# Reading a nanobody interface on a winged helix-turn-helix regulator

The target is a winged helix-turn-helix transcriptional regulator from the Terrabacteria group, or possibly one domain of it: MASDPFKALGDPHRRAIVELLGKGPRSVQEIADDLPISRPAVSRHLRLLKSARLVIDESKGARRLYQLHGAGVEAAQKYLDEVWGEAAARFRLLAENTKPARRKR

The starting nanobody is: QVQLVESGGGMVQPGGSLRLSCAASGFSLSDYPLSWVRRAPGKGPEWVSTIIIILGTTNYADSVKGRFTISRDNAKNTLYLQMNSLKPEDTALYYCAALEFGSGLIHWGQGTQVTVSS

Structure prediction before any mutation:
Amino acid sequence: MASDPFKALGDPHRRAIVELLGKGPRSVQEIADDLPISRPAVSRHLRLLKSARLVIDESKGARRLYQLHGAGVEAAQKYLDEVWGEAAARFRLLAENTKPARRKR
Amino acid sequence: QVQLVESGGGMVQPGGSLRLSCAASGFSLSDYPLSWVRRAPGKGPEWVSTIIIILGTTNYADSVKGRFTISRDNAKNTLYLQMNSLKPEDTALYYCAALEFGSGLIHWGQGTQVTVSS
């Protein structure tokens, strides 16, 4: 895959951006107004989210609006479905070791 | 710090309903994909349902589609699984799980037992 959507969402600012865009399209400035990061930092995060296919942008007159990419969001859901198959083996081990007191020597 | 505690299991007759709860602490529900996974006696784990709040998506295993509904209450930081039209095959230990973005690490609760029997 060109970009791992779960790696792209590892940054808490990128998660906040995605959550804002879930409420509707926004410009870079509108996103920056709601987050404690600079406008250039928002632009960089949006580029990373675009490369992971989680967002798209559209020009509306003089404004550039970003929004969630529906097909990309659906692909991320399907990718997670595959991850759960791998979790089955680790699920047994993690559930049994939720309090591993004896590992500290 | 991430903790998940399930509750709401119990014994119910076939055709009945239960609502499971998963209280989360140490993180916001929006920061993690959240799933319900079940383990029937003598069986391996079976994925049931996932919600990715920041993406606005949910999905269900075919065996539970139309009968189970995953939801959440952000004010209580709690995930729910509404289970309707329960069948004996739904008898299992039900776990909630949270997947860390980036790392892929999964945090599991301790589970709550659901028993569907006459």
């Amino acid at each position: 895959m060109a970009s791992d959507p779960f790696k792209a969402l590892g940054d808490p600012h990128r998660r906040a951006i995605v959550e804002l865009l879930g409420k509707g399209p926004r410009s870079v400035q509108e996103i920056a107004d709601d987050l404690p990061i600079s406008r250039p930092a928002v632009s960089r995060h949006l580029r990373l989210l675009k490369s992971a296919r989680l967002v798209i942008d559209e020009s509306k007159g003089a404004r550039r609006l970003y929004q969630l990419h529906g097909a990309g969001v659906e692909a991320a859901q399907k990718y997670l479905d595959e991850v759960w198959g791998e979790a089955a083996a680790r699920f047994r081990l993690l559930a049994e070791n939720t309090k591993p007191a004896r590992r500290k020597r | 710090q991430v903790q998940l505690v399930e509750s709401g299991g119990g014994m119910v007759q076939p055709g009945g309903s239960l609502r499971l709860s998963c209280a989360a602490s140490g993180f916001s529900l929006s920061d993690y994909p959240l799933s319900w996974v079940r383990r029937a006696p003598g069986k391996g784990p079976e994925w049931v349902s996932t919600i990715i709040i920041i993406l606005g998506t949910t999905n269900y295993a075919d065996s539970v589609k139309g009968r189970f509904t995953i939801s959440r209450d952000n004010a209580k930081n709690t995930l729910y699984l509404q289970m309707n039209s329960l069948k004996p095959e739904d008898t299992a230990l039900y776990y909630c799980a949270a997947l860390e973005f980036g790392s892929g690490l999964i945090h599991w609760g301790q589970g709550t037992q659901v028993t569907v029997s006459s």

The site is mostly helical. Target F6, L9, R15 and V18 lie against the nanobody's CDR loops, while target V73 to F91, a stretch that includes W84, meets both loops and framework. Numbering is sequential along each chain and follows no antibody scheme, and residues belong to the nanobody unless marked as the target's.

All structures here are modelled, and all effects on binding are computed from them rather than measured. Each step alters the current lead, meaning the best design so far, and its changes carry forward only if it becomes the new lead.

## CDR1 and the surface around target W84

Step 1 changes S to E at position 35 in CDR1, which is predicted to be severely damaging. S35 rests against target W84 and hydrogen-bonds to it, whereas the variant cannot be placed reliably on the target. A longer, charged side chain probably finds too little room or water beside the indole ring.

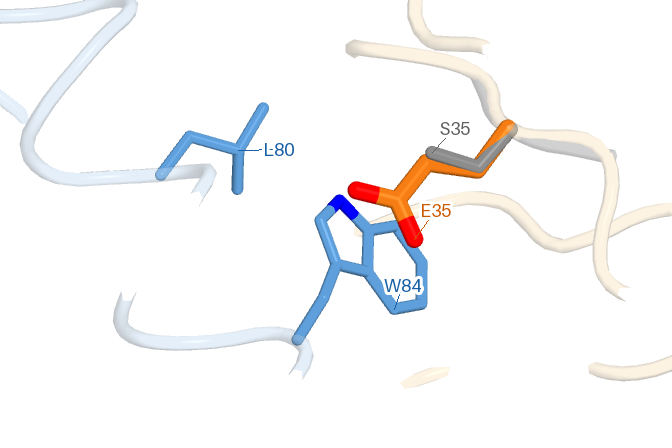
S to E at position 35, laid onto the earlier pose, with the old side chain gray, the new one orange and target L80 and W84 blue. Dashes in these pictures mark polar contacts in a single prediction; the text follows the consensus of the predictions, so the two can differ.

Step 2 combines P to A at position 33 in CDR1, I to V at position 54 in CDR2 and G to M at position 104 in CDR3. The set is predicted to be advantageous and becomes the current lead. G104 only grazes target R90, but M104 lies against target F6, while L99 loses its contact with that ring. A33 keeps a faint contact with target L80 and also brushes target W84. V54 retains target L9, R15 and V18 but gives up target E19 in this model. The added nonpolar surface of methionine may help, though no change is isolated.

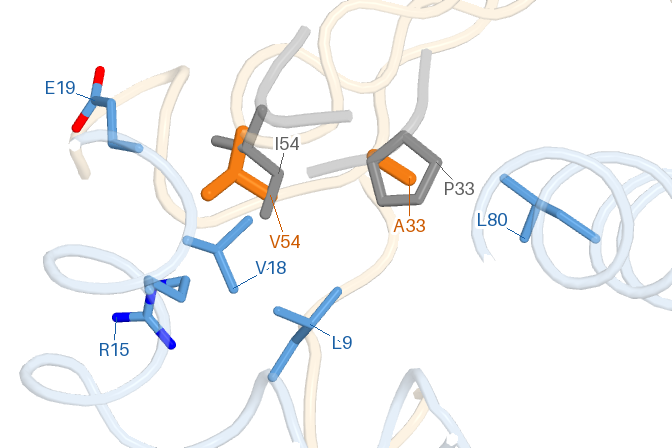
I to V at position 54 and P to A at position 33, with target L9, R15, V18, E19 and L80.

Step 3 changes Y to R at position 32 in CDR1. By the model, this variant is more likely to bind, and it takes over as the current lead. Neither side chain touches the target consistently. I52 gains a contact with target F6, but the contacts offer no direct explanation for the benefit of arginine.

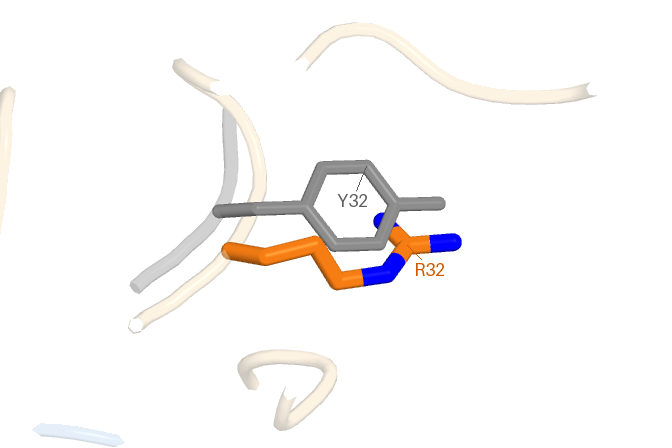
Y to R at position 32, with no target residue near enough to draw.

## CDR3 side chains

Step 4 alters CDR3 with L to F at position 99, S to T at position 103 and L to E at position 105. These are predicted to be tolerated, without gain, so the current lead stays. Where L99 meets target W84, the larger F99 also reaches target F6 and L80, while I52 loses target F6. Positions 103 and 105 have no lasting contact before or after. Touching more of the target need not improve a design.

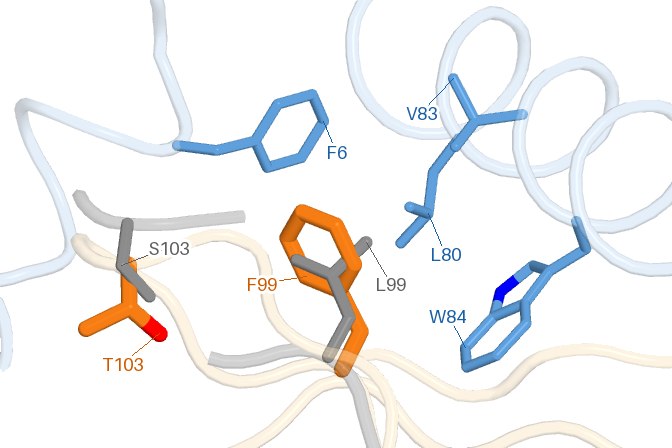
L to F at position 99 and S to T at position 103, with target F6, L80, V83 and W84.

Step 5, L to A at position 105 alone, leaves predicted binding about the same and is not kept. Neither residue engages the target steadily, so trimming the side chain presumably removes little of use.

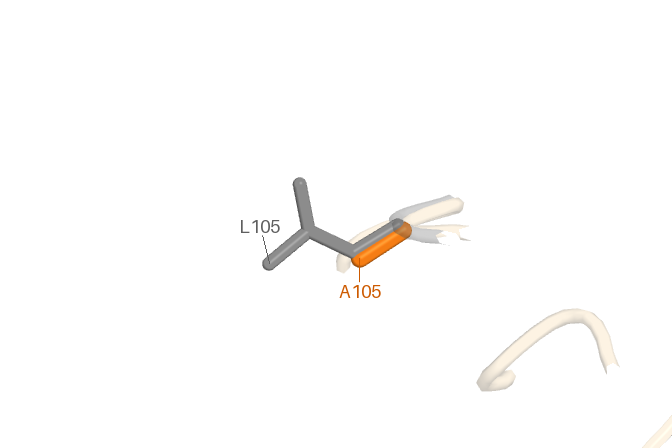
L to A at position 105, with no target residue close enough to show.

## CDR2 and the patch around target L9 and V73

Step 6 pairs S to P at position 28 in CDR1 with L to F at position 55 in CDR2. The model rates the pair as neutral, and it is set aside. Position 28 stays out of steady contact. L55 touches target L9 and V73, and F55 extends this to target V18, L54 and A76, while I52 loses target F6. The ring seems to suit this nonpolar patch, but its effect cannot be separated from that of the proline.

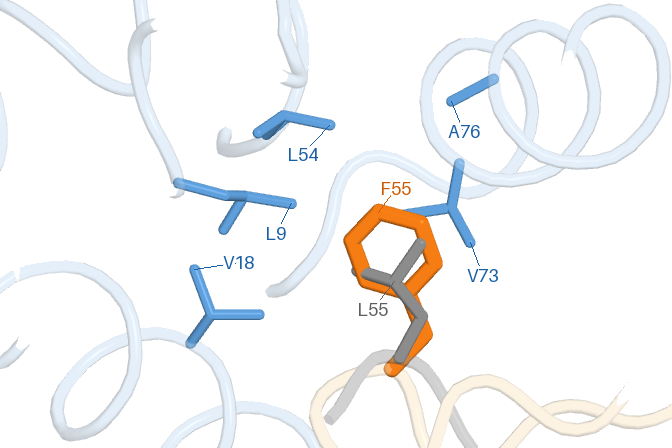
L to F at position 55, among target L9, V18, L54, V73 and A76.

Step 7 changes V to F at position 54 and M to E at position 104, making the design much less likely to bind, by the model. In the current lead, V54 meets target L9, R15, V18 and E19, and F54 keeps all but the last. M104 lies on target F6 and V83, whereas E104 sits near the negatively charged target D4. The nanobody shifts: L99 gains target F6, but T50 stops packing against target W84, and I52 against target F6 and Q77. Charge repulsion, added bulk or both could be responsible.

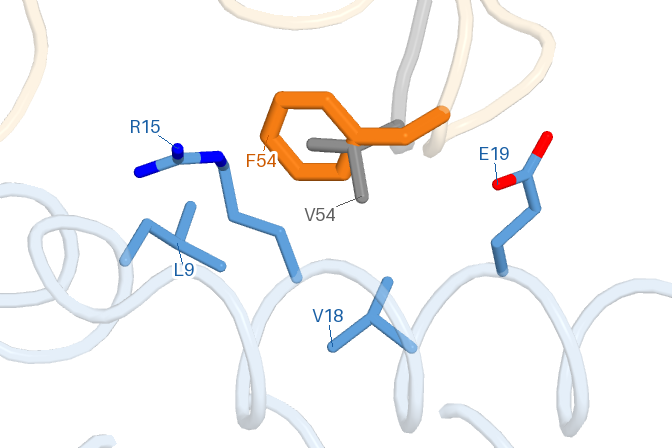
V to F at position 54, with target L9, R15, V18 and E19.

Step 8 makes two CDR2 changes, L to E at position 55 and T to I at position 58, and the predicted damage is large. Beforehand, L55 contacts target L9 and V73, and T58 skims target Q77. Afterward, no dependable binding arrangement emerges. Burying a carboxylate in a nonpolar patch is a plausible cause, though I58 may contribute.

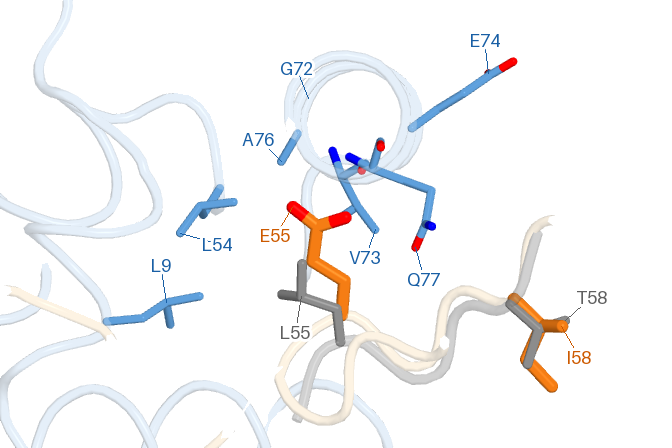
L to E at position 55 and T to I at position 58, laid onto the earlier pose near target L9, L54, V73, A76 and Q77.

## The loops facing target F6 and W84

Step 9 joins T to I at position 58 with two CDR3 changes, F to M at position 101 and I to Y at position 106. Binding is modelled as far less likely. Position 58 still only skims target Q77, and Y106 adds target A87 to the existing contact with target W84. M101 keeps target F6 and L9 but loses target R15. An aromatic ring can pack well against arginine, so its removal may matter, although the three effects are not separated.

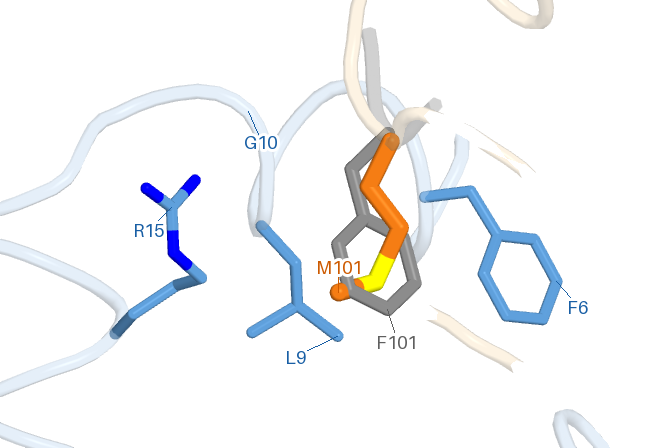
F to M at position 101, with target F6, L9, G10 and R15.

Step 10 changes A to V at position 98 and G to L at position 102, both in CDR3, and is predicted to be strongly damaging. Position 98 remains at the fringe of target W84. G102 forms a backbone-to-backbone hydrogen bond with target F6, which L102 trades for contact with target G10. The nanobody moves, and both I52 and M104 lose target F6. Glycine may permit a close approach that a side chain obstructs.

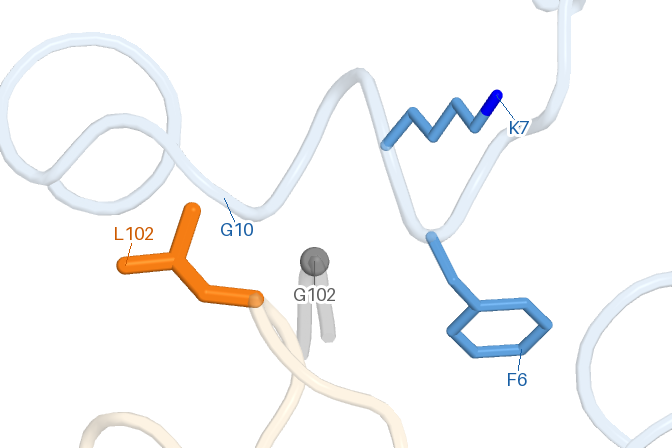
G to L at position 102, with target F6, K7 and G10.

Step 11, L to K at position 99, leaves the nanobody less likely to bind, by the model. Lysine keeps leucine's contact with target W84 and adds target L80 and V83, but these nonpolar neighbors probably compensate its charge poorly. S35 also loses its hydrogen bond to target W84, and M104 its contact with target F6.

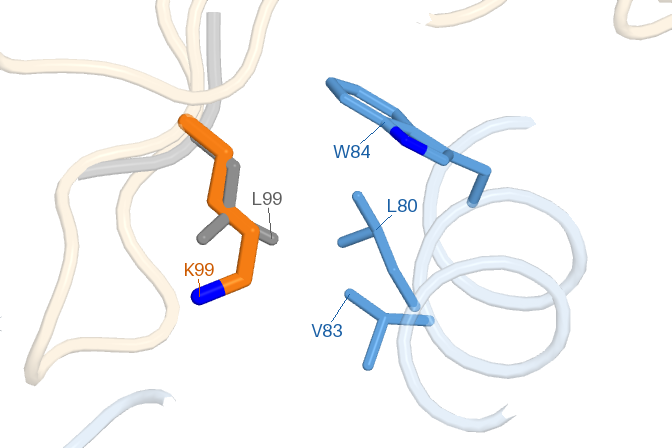
L to K at position 99, with target L80, V83 and W84.

Step 12 brings together A to S at position 33, T to N at position 57 in CDR2 and A to V at position 98. The model predicts heavy damage. In the current lead, A33 lightly touches target L80 and W84, A98 grazes that same tryptophan, and T57 hydrogen-bonds to target Q77. The variant has no trustworthy placement, so added polarity, crowding and a broken hydrogen bond all remain conjectures.

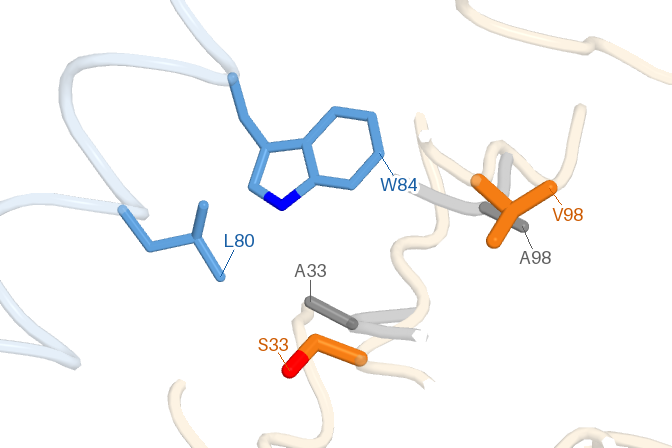
A to S at position 33 and A to V at position 98, laid onto the earlier pose beside target L80 and W84.

Step 13 takes A to V at position 98 by itself, and this is predicted to be damaging. The faint contact with target W84 disappears, and T50 no longer packs against that ring. A branched side chain may disturb the neighboring structure. The loss is smaller than in steps 10 and 12, which suggests that their other changes add harm.

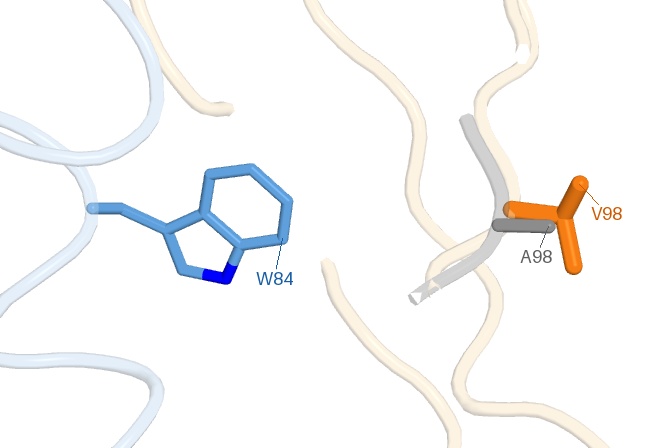
A to V at position 98, with target W84.

Step 14 changes G to Y at position 102, which lowers the modelled likelihood of binding. The backbone hydrogen bond gives way to glancing contacts with target F6, K7 and G10, and I52 loses target F6. As with leucine, a bulky side chain appears to keep the two backbones apart.

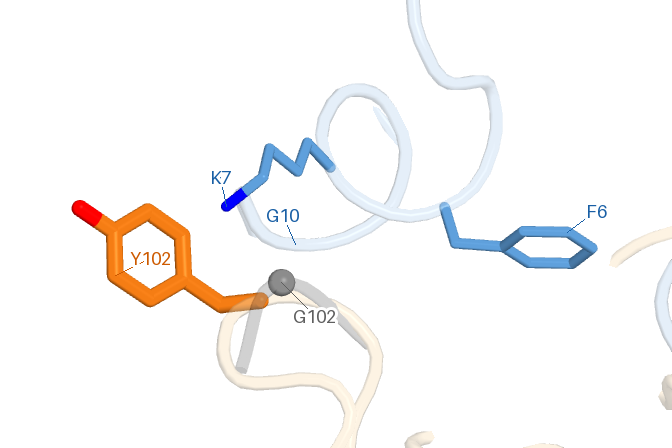
G to Y at position 102, with target F6, K7 and G10.

## The CDR2 tip and neighboring loops

Step 15 combines L to F at position 55 with L to A at position 105. The pair is predicted to be advantageous and becomes the current lead. F55 again reaches beyond target L9 and V73 to target V18, L54 and A76, while position 105 stays free of steady contact. A33 now packs against target W84 and framework P45 against target A89, and T50 hydrogen-bonds to target D81. In exchange, S35 loses its hydrogen bond to target W84, I52 loses target F6, and V54 loses target L9.

Fuller coverage of the nonpolar patch is a reasonable explanation. However, A105 alone and F55 alongside P28 are both predicted to be neutral, so the credit stays with the combination.

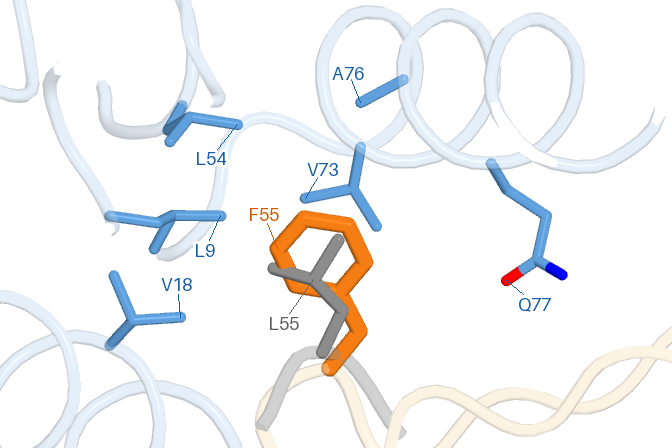
L to F at position 55, with target L9, V18, L54, V73, A76 and Q77.

Step 16 changes V to S at position 54, F to I at position 55 and G to Q at position 102. By the model, the result is far less likely to bind. The original residues supply packing against target R15 and V18, coverage of the patch around target V73, and the backbone bond to target F6. With all three replaced, no convincing complex forms in the model, and the cost cannot be divided among them.

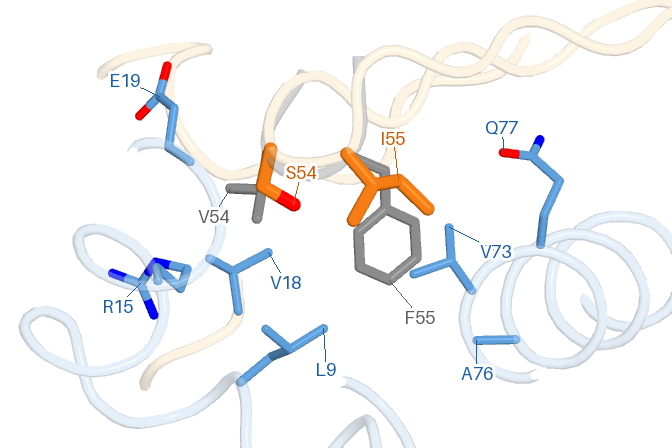
F to I at position 55 and V to S at position 54, laid onto the earlier pose near target L9, R15, V18, V73 and A76.

Step 17 pairs A to G at position 33 with F to M at position 55, and is predicted to be highly damaging. A33 sits against target W84, which G33 hardly reaches, and M55 keeps only target V73 from the patch that F55 covers. S35 regains its hydrogen bond to target W84, while P45 loses target A89. Both replacements probably leave nonpolar surface poorly filled.

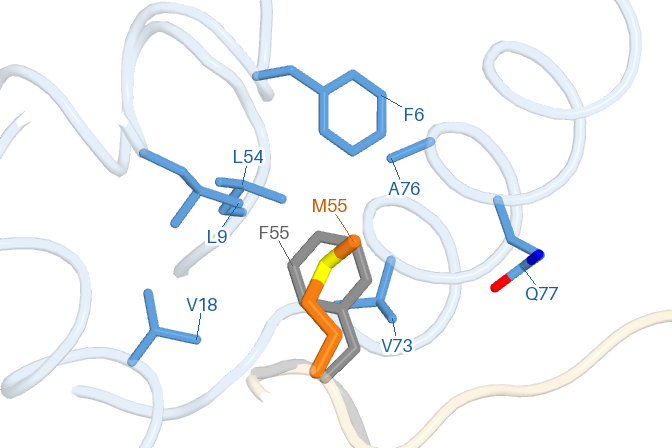
F to M at position 55, with target F6, L9, V18, L54, V73 and A76.

## The whole interface

The best design is the one from step 15. It carries R32, A33, V54, F55, M104 and A105, has a confidently modelled interface, and is predicted to be far more likely to bind than the starting nanobody.

Its sequence is: QVQLVESGGGMVQPGGSLRLSCAASGFSLSDRALSWVRRAPGKGPEWVSTIIIVFGTTNYADSVKGRFTISRDNAKNTLYLQMNSLKPEDTALYYCAALEFGSMAIHWGQGTQVTVSS

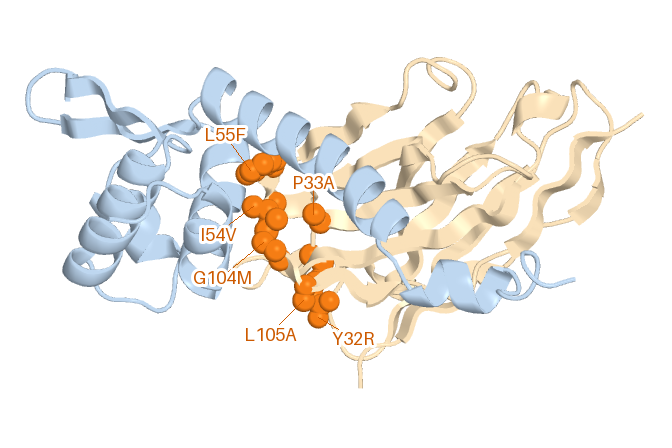
The final complex, with the target pale blue, the nanobody pale orange and the side chains that differ from the start as orange spheres.

The predictions favor small or nonpolar residues around target W84, supplied by A33, S35, W47, A97, L99 and I106, with alanine kept at nearby position 98. On the patch around target L9, V18 and V73, they favor compact V54 beside aromatic F55. At target F6, they favor aromatic F101, nonpolar M104 and a glycine at 102 for the backbone hydrogen bond. Polar contacts complete the site: D31 forms a salt bridge with target R15, T57 hydrogen-bonds to target Q77, and T50 and N59 do so to target D81. Framework P45 and W108 cover the stretch from target A87 to F91.

Single changes argue against glutamate at 35, valine at 98, lysine at 99 and tyrosine at 102. Combined changes suggest, less certainly, avoiding acidic residues at 55 and 104 and the removal of the rings at 55 and 101. Overall, the model favors a closely fitted nonpolar center with charge kept out of it.